Student: The target is a transcription-repair-coupling factor C-terminal domain-containing protein from unclassified Candidatus Rokubacteria, possibly just one domain of it: MVGIRRVGAPRFEQGDGRLLIHLKLNRQPEAAWIQYFKTHALSAPLTGAKVTADRRELTVEVPPRSNLGELVTALDCFIECANLLSPGPRRPATPRSVPAGG

The starting design is a 91-residue minibinder: SSEFEELFAEALLDFYMYLRSSFRRASREVMRELIEKIRAALDGEMSDDEVRKAFEALLSRFGVPDPERGKKLLDKLIIKLEKYREFRRKQ

Structure prediction before any mutation:
């Protein structure tokens, strides 16, 4: 299975004092992939971001920022992290998940 | 997600951002090579040491602006990758 990738340039939209970043993807991501993307994007430099996925599009809503190039680079990295870390049909056999007691 | 997973993802971001800023002409291919080497390590196809050596050679070959910082970030990434792989294997 080909990993999720951004296709084309990101599209930026500004309204209500927020920045929306629209990323078109090469295919529709699985729900698990979206969960992993959100986990890593929201816990680091994008704290406070809102992430929505619809078909082949991710929309990331953030406070206004001055360095959009770095932001897009970080988003591309989070896409790759989700590719590496989400469950998939080609991953090696994995140990059991975190114990239910947790 | 686990603390090991989060620390690995953070180290990967730091190195990814460093490489992206350091390799103007070849940045896309370098980034793809990074991700493929990490994937291979996670899949058990490459050792962590093989990944380290590949990227040390890459940094040396291209003469990046701040090679000591690059090596420091790479060392951190490899340590976190190793810890995450150990955690995942024991689960």
């Amino acid at each position: 299975m080909v990993g999720i990738r951004r296709v084309g340039a990101p599209r930026f939209e500004q309204g209500d004092g927020r920045l929306l970043i629209h990323l078109k993807l090469n295919r529709q991501p699985e729900a698990a992939w979206i969960q992993y993307f959100k986990t890593h994007a929201l816990s680091a430099p994008l704290t406070g971001a809102k992430v929505t996925a619809d078909r082949r599009e991710l929309t990331v809503e953030v406070p206004p920022r001055s360095n959009l190039g770095e932001l897009v680079t970080a988003l591309d990295c989070f896409i790759e992290c989700a590719n590496l870390l989400s469950p998939g049909p080609r991953r090696p056999a994995t140990p059991r998940s975190v114990p239910a007691g947790g | 997600s686990s603390e090991f997973e989060e620390l690995f993802a953070e180290a990967l971001l730091d190195f990814y951002m460093y490489l992206r800023s350091s390799f103007r002409r070849a940045s896309r291919e370098v980034m793809r090579e990074l991700i493929e080497k990490i994937r291979a390590a996670l899949d058990g196809e490459m050792s962590d040491d093989e990944v380290r050596k590949a990227f040390e050679a890459l940094l040396s070959r291209f003469g990046v602006p701040d090679p000591e910082r690059g090596k420091k970030l790479l060392d951190k990434l490899i340590i976190k990758l190793e810890k995450y792989r150990e955690f995942r294997r024991k689960q």

Where do they meet?

Tutor: All the structures and effects here are computed predictions, and real binding may differ. The site is mostly helical. Binder helix 1 sets Leu13 against target Pro45, Ala74, Cys77 and Phe78. On one side, binder Glu5, Phe8 and Ala9 cover target Tyr36, His40 and Leu85; on the other, binder Tyr16, Met17 and Arg20 gather around target Thr73. From binder helix 2, Ile35, Ile38, Arg39 and Leu42 surround target Leu84.

Student: The first variant has Glu6Asp and Leu13Ile. Glu6 only grazes target His40, while Leu13 fills that patch around target Phe78. True or false: these edits are predicted to favor binding.

Tutor: False; they are predicted to disfavor it strongly. Ile13 keeps target Cys77 and Phe78 and gains Cys81, but loses Pro45 and Ala74. Isoleucine branches closer to the backbone than leucine and may fit less well, though Asp6 could contribute.

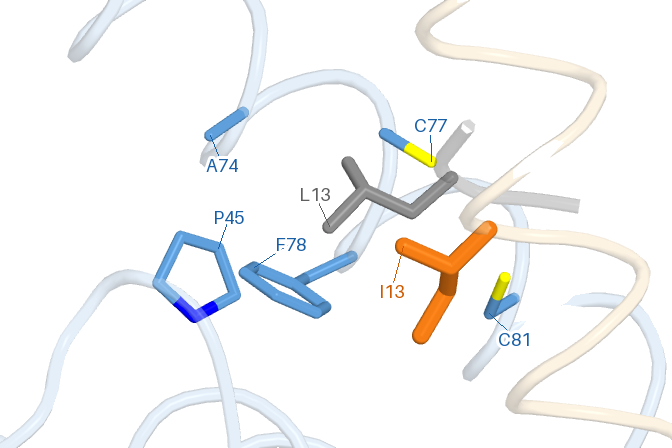
Leu13Ile beside target Pro45, Ala74, Cys77, Phe78 and Cys81, with the old side chain gray, the new one orange and target residues blue. Here and below, any dashes link polar atoms that lie close in one sampled model; the text follows the consensus of the predictions, so the two can differ.

Student: Next come Tyr16Phe and Arg88Lys. Tyr16 rests on target Thr73 and Cys77; Arg88 has no lasting contact. Is this a tighter or a looser predicted binder than the baseline?

Tutor: Looser. Phe16 leaves target Thr73 and lies against Cys77, Glu80, Cys81 and Leu84. The binder moves, gaining a salt bridge from Arg20 to target Asp76 but losing contacts at its own Leu13, Met17 and Leu42. Tyrosine's polar hydroxyl may help position the ring.

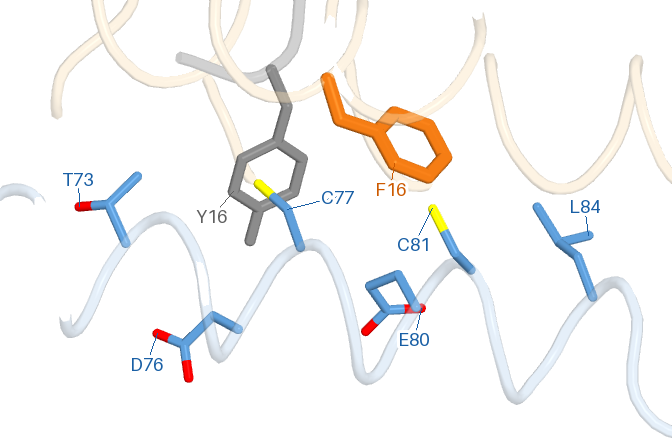
Tyr16Phe with target Thr73, Asp76, Cys77, Glu80, Cys81 and Leu84.

Student: Say whether Glu5Gln with Leu13Ile raises predicted binding. Glu5 lies against target Tyr36, His40 and Leu85, and Leu13 is in its nonpolar patch.

Tutor: It doesn't; it lowers it sharply. The binder settles differently, Gln5 lacks the contact with target His40, and Ile13 again misses target Pro45 and Ala74. The repetition casts suspicion on isoleucine without isolating it.

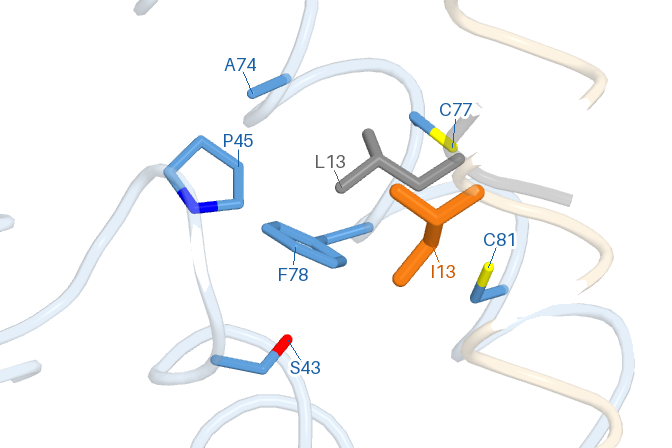
Leu13Ile with target Ser43, Pro45, Ala74, Cys77, Phe78 and Cys81.

Student: Glu5Asp shortens that neighbor of target Tyr36, His40 and Leu85, and Arg32Phe removes a positive charge near target Arg5. True or false: the pair is expected to favor binding.

Tutor: False; expected binding is far weaker. Yet Asp5 keeps those neighbors and hydrogen-bonds to target Tyr36, and Phe32 leans on target Arg5. Binder Ala9 and Met17 do lose target His40 and Ala74, respectively, but the contacts hardly explain so large a drop.

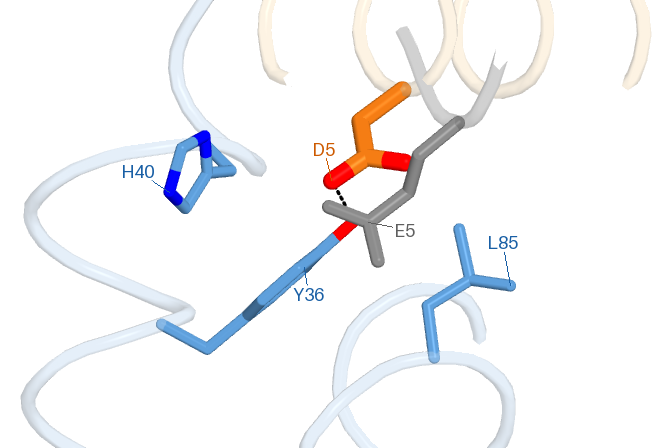
Glu5Asp with target Tyr36, His40 and Leu85.

Student: Leu13Asn changes the residue over target Phe78, and Ile35Ala one touching target Glu80 and Leu84. Is modelled binding tighter or looser?

Tutor: Much looser, and the binder cannot be placed reliably, so its new contacts are unknown. A polar amide in a greasy patch, together with a trimmed side chain on helix 2, probably removes too much hydrophobic packing.

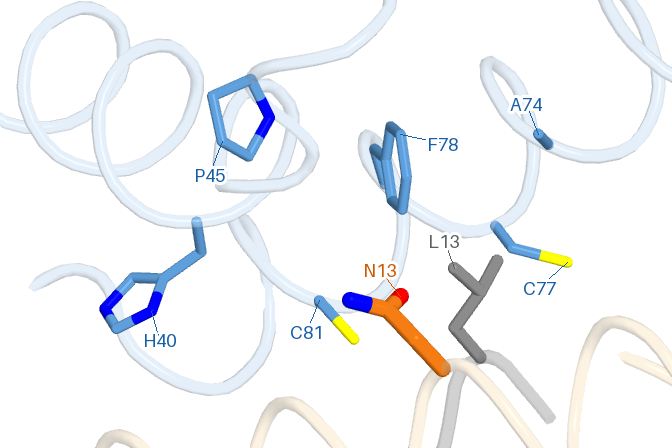
Leu13Asn with target His40, Pro45, Ala74, Cys77, Phe78 and Cys81.

Student: Say whether Tyr16Phe with Lys71Glu raises predicted binding. Tyr16 touches target Thr73 and Cys77; Lys71 has no regular partner on the target.

Tutor: It doesn't; it lowers it greatly. Phe16 again abandons target Thr73, meeting Cys77, Glu80 and Cys81 as the binder slides. The salt bridge from Arg20 to target Asp76 returns, apparently without making up for lost packing along helix 1. The charge reversal may add its own cost.

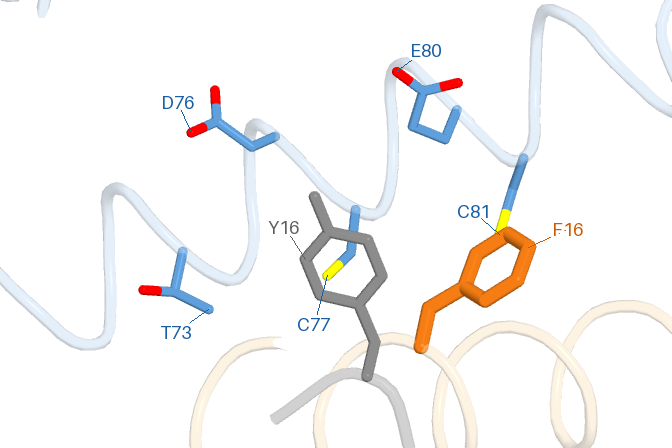
Tyr16Phe with target Thr73, Asp76, Cys77, Glu80 and Cys81.

Student: Arg88Leu and Gln91Tyr alter the binder's tail, where neither original residue consistently meets the target. True or false: they are predicted to favor binding.

Tutor: False; they are predicted to disfavor it. Neither new residue holds a contact either. Binder Ala9 loses target His40, but the contacts offer no clear link to the edits.

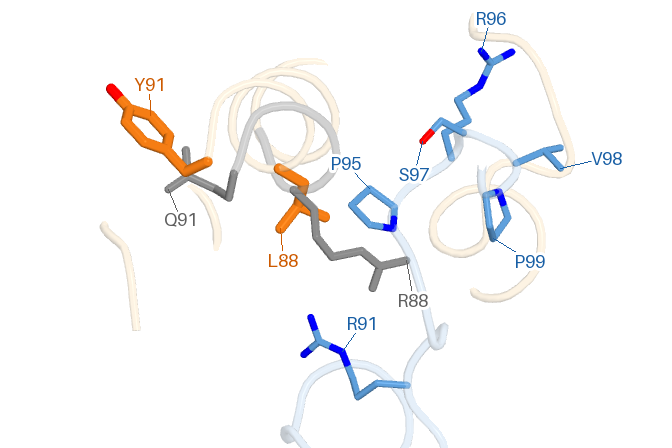
Arg88Leu and Gln91Tyr with target Arg91, Pro95, Arg96, Ser97, Val98 and Pro99.

Student: What about Glu5Leu with Asp43Met? Glu5 meets target Tyr36, His40 and Leu85, and Asp43 meets target Pro92. Tighter or looser in the prediction?

Tutor: Far looser. Leu5 loses target His40, and Met43 finds no lasting partner. The binder repositions, drawing its unchanged Leu13 away from target Pro45 and Ala74, so the cost may partly arise away from the edits themselves.

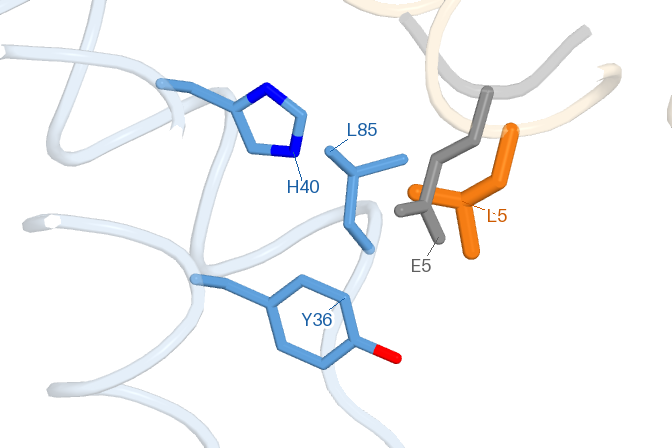
Glu5Leu with target Tyr36, His40 and Leu85.

Student: Say whether Ala9Trp with Leu13Phe raises expected binding. Ala9 touches target His40, one helical turn from where Leu13 meets target Phe78.

Tutor: It doesn't; it lowers it steeply, and no trustworthy arrangement of the complex emerges. Two bulky aromatic side chains on the same helix face may be more than this surface can accommodate.

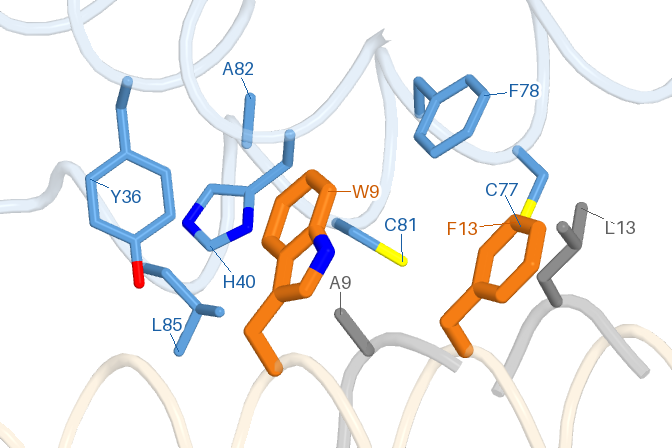
Ala9Trp and Leu13Phe with target Tyr36, His40, Cys77, Phe78, Cys81 and Leu85.

Student: Now Glu6Ser and Arg85Lys. Glu6 skims target His40, and Arg85 has no persistent contact. True or false: these are predicted to favor binding.

Tutor: True, and this variant becomes the baseline. Ser6 still only skims target His40, and Lys85 remains unengaged. The contacts don't explain the gain, and neither edit can take the credit alone.

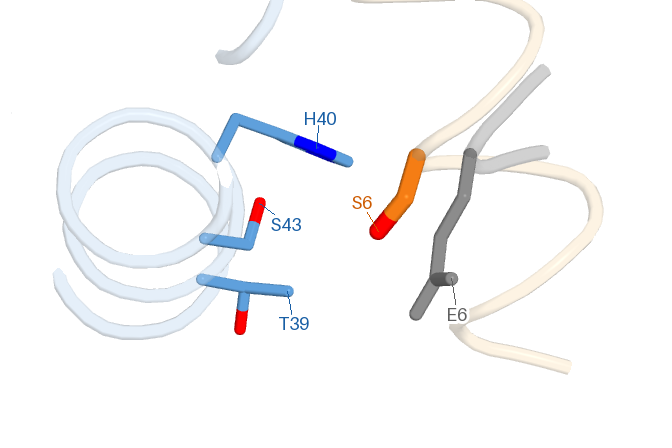
Glu6Ser with target Thr39, His40 and Ser43.

Student: In this baseline, Glu5 touches target Tyr36 and Leu85, and Arg20 hydrogen-bonds to target Thr73. Do Glu5Gln and Arg20Leu give a tighter or a looser modelled binder?

Tutor: A much looser one. Gln5 keeps its neighbors and adds target His40. Leu20 still touches target Thr73, but its side chain cannot hydrogen-bond. Losing that bond, or either charge, could be responsible.

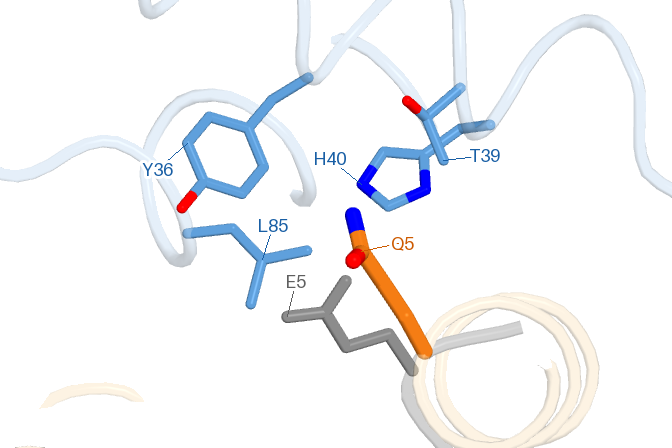
Glu5Gln with target Tyr36, Thr39, His40 and Leu85.

Student: Say whether Ile35Ser with Tyr84Arg raises predicted binding. Here binder Ile35 rests against target Glu80, and binder Tyr84 against target Leu85.

Tutor: It doesn't; it lowers it severely. Ser35 merely brushes target Leu84, as Arg84 does target Leu85. The binder shifts, and helix 1 contacts rearrange. Those target leucines probably prefer hydrophobic cover to a small polar group or a charge.

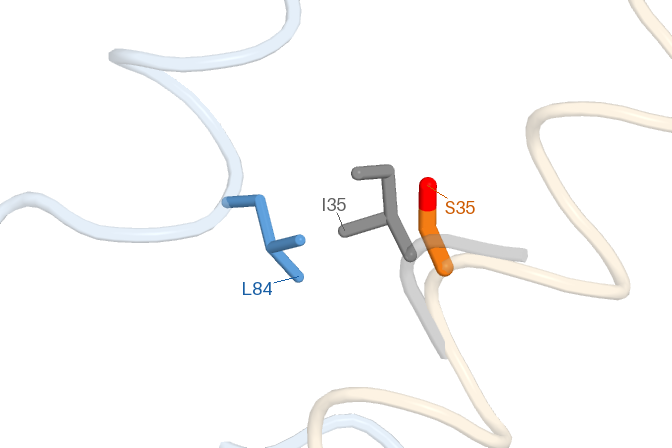
Ile35Ser near target Leu84, with the old binder laid onto the new pose.

Student: Glu5Ala trims the side chain against target Tyr36 and Leu85, and Leu74Ala trims one with no stable target contact. True or false: the pair is expected to favor binding.

Tutor: False; it is expected to disfavor it. Ala5 loses target Tyr36 and scarcely reaches His40 and Leu85. Binder Ala9 gains target Phe78 and Cys81, while Tyr16 loses target Cys77. Reduced packing at position 5 may matter, as may a change within the binder from Ala74.

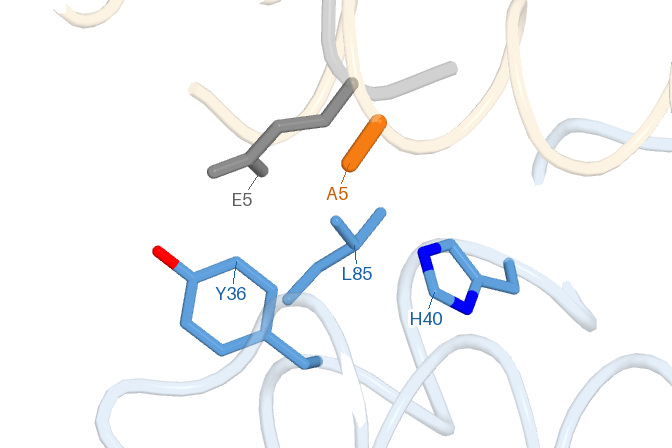
Glu5Ala with target Tyr36, His40 and Leu85.

Student: Tyr16Thr replaces the ring on target Thr73 and Cys77, and Ile38Pro replaces a neighbor of target Leu84. Is predicted binding tighter or looser?

Tutor: Far looser, with no dependable placement from which to read contacts. Proline lacks the backbone NH that a helix uses and probably distorts helix 2, while threonine offers much less surface than a ring.

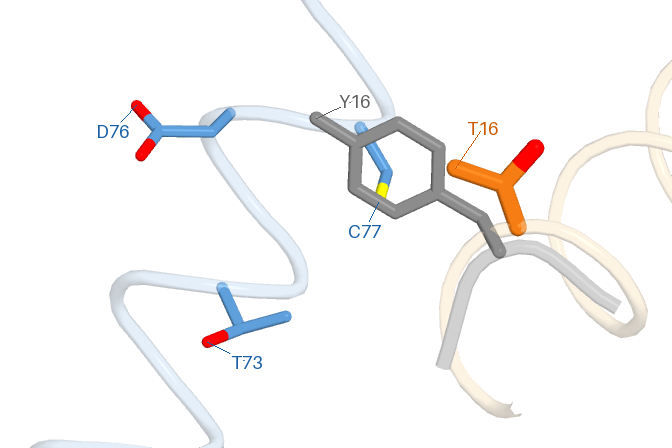
Tyr16Thr with target Thr73, Asp76 and Cys77.

Student: Say whether Leu13Ile with Leu42Phe raises computed binding. Leu13 occupies its usual patch, and Leu42 touches target Leu84.

Tutor: It doesn't; it lowers it by a wide margin. The binder moves, Phe42 makes no lasting contact, and Ile13 once more trades target Pro45 and Ala74 for Cys81. The same trade with different companion edits suggests that shape matters here as well as hydrophobicity.

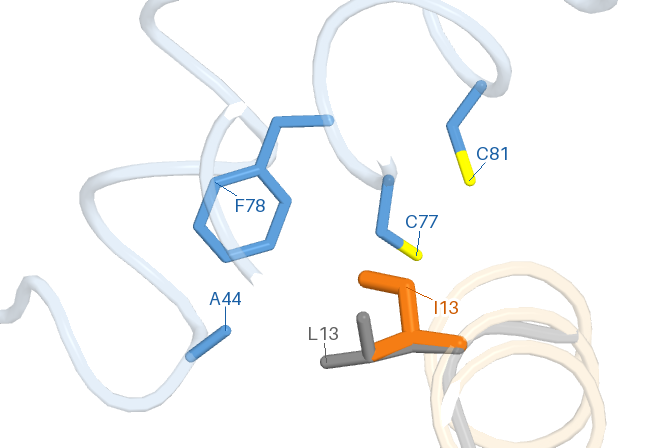
Leu13Ile with target Ala44, Cys77, Phe78 and Cys81, the old binder being laid onto the new pose.

Student: Consider Ala9Ile and Tyr16Trp. Ala9 touches target His40, and Tyr16 touches target Thr73 and Cys77. True or false: they are predicted to favor binding.

Tutor: True, and both join the baseline. Ile9 reaches target Phe78, Cys81 and Leu85 in place of His40. Trp16 spreads over target Thr73, Asp76, Cys77 and Glu80 and hydrogen-bonds to the Thr73 backbone, though binder Arg20 loses its own bond to that residue. Isoleucine plausibly fills spare hydrophobic space, while tryptophan offers a broad ring with a hydrogen-bond donor, which phenylalanine lacks. Their separate shares are unknown.

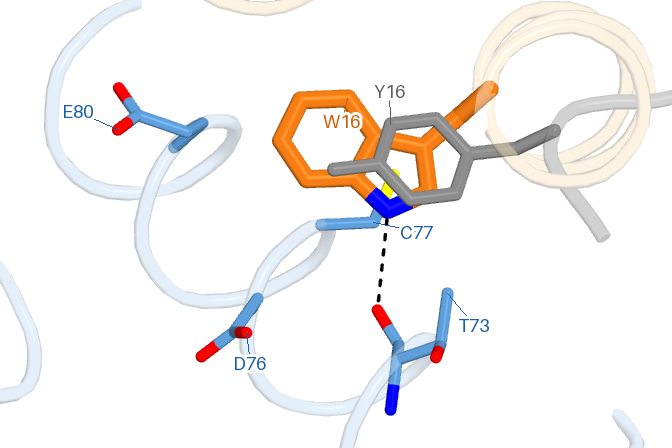
Tyr16Trp with target Thr73, Asp76, Cys77 and Glu80.

Student: Lys83Arg and Phe87Trp change helix 4 residues that don't reliably touch the target. Is modelled binding tighter or looser?

Tutor: Neither; predicted affinity roughly matches the baseline, so the edits are not kept. The new residues also stay unengaged, and both preserve the original's chemical character, which may be why little changes.

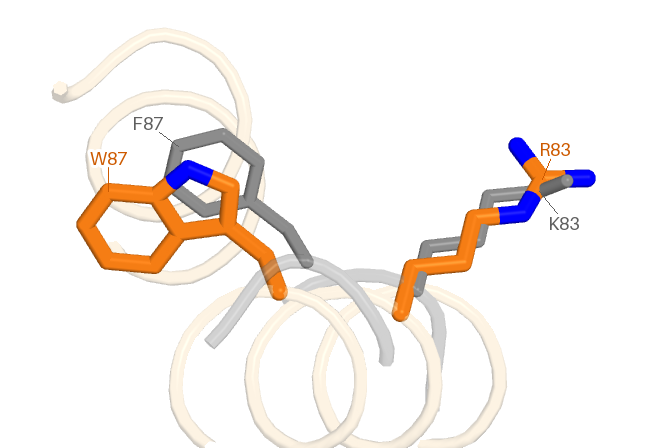
Lys83Arg and Phe87Trp, with no target residue close enough to draw.

Student: Say whether Ser2His with Ser21Arg raises predicted binding. Neither serine has a consistent target contact.

Tutor: It doesn't; predicted binding is about flat, and the baseline stands. His2 finds no partner, while Arg21 forms a salt bridge with target Glu70. At the interface's edge, such a pair may gain little over interacting with water.

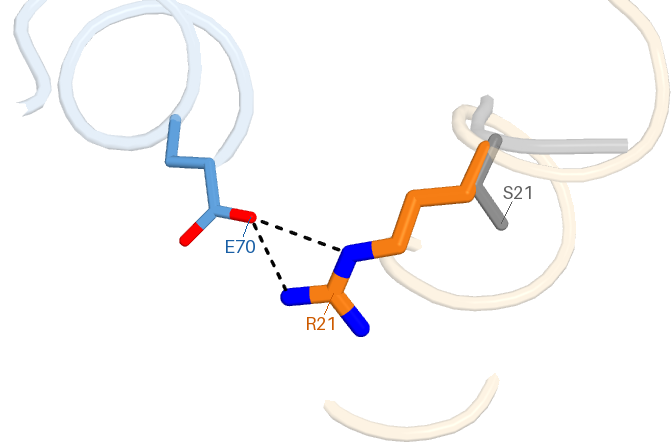
Ser21Arg with target Glu70.

Student: Which design comes out best overall?

Tutor: The one carrying Glu6Ser, Ala9Ile, Tyr16Trp and Arg85Lys, which has a confidently modelled interface and is predicted to bind better than the start: SSEFESLFIEALLDFWMYLRSSFRRASREVMRELIEKIRAALDGEMSDDEVRKAFEALLSRFGVPDPERGKKLLDKLIIKLEKYKEFRRKQ

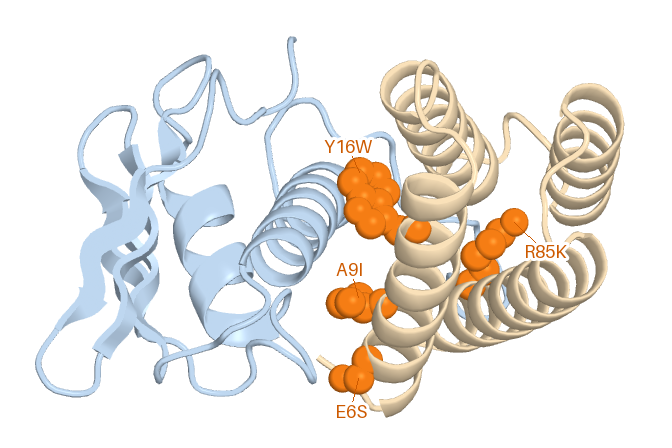
The whole final complex, with the target pale blue, the binder pale orange and the side chains that differ from the start as orange spheres.

Student: So what does this target want from a binder?

Tutor: The predictions favor a closely fitted hydrophobic face on helix 1. That means leucine at binder position 13, reaching target Pro45 and Ala74 as well as Cys77 and Phe78; isoleucine at 9, against target Phe78, Cys81 and Leu85; and at 16 a large ring with a hydrogen-bond donor that stays beside target Thr73, as tryptophan does. They also favor keeping binder Ile35, Ile38 and Leu42 around target Leu84, and binder Phe8 and Tyr84 over target Leu85. At the margins, keep binder Arg20 by target Thr73 and binder Glu5 by target Tyr36, since every variant replacing either fares worse.

They disfavor isoleucine or asparagine at 13, phenylalanine or threonine at 16, bulky aromatics at 9 and 13 together, and small residues or proline on the contacting face of helix 2. A new salt bridge is no assurance of a gain. Because the edits come in pairs, each single-residue preference is an inference, but overall the predictions favor adding packing while leaving the binder seated where it is.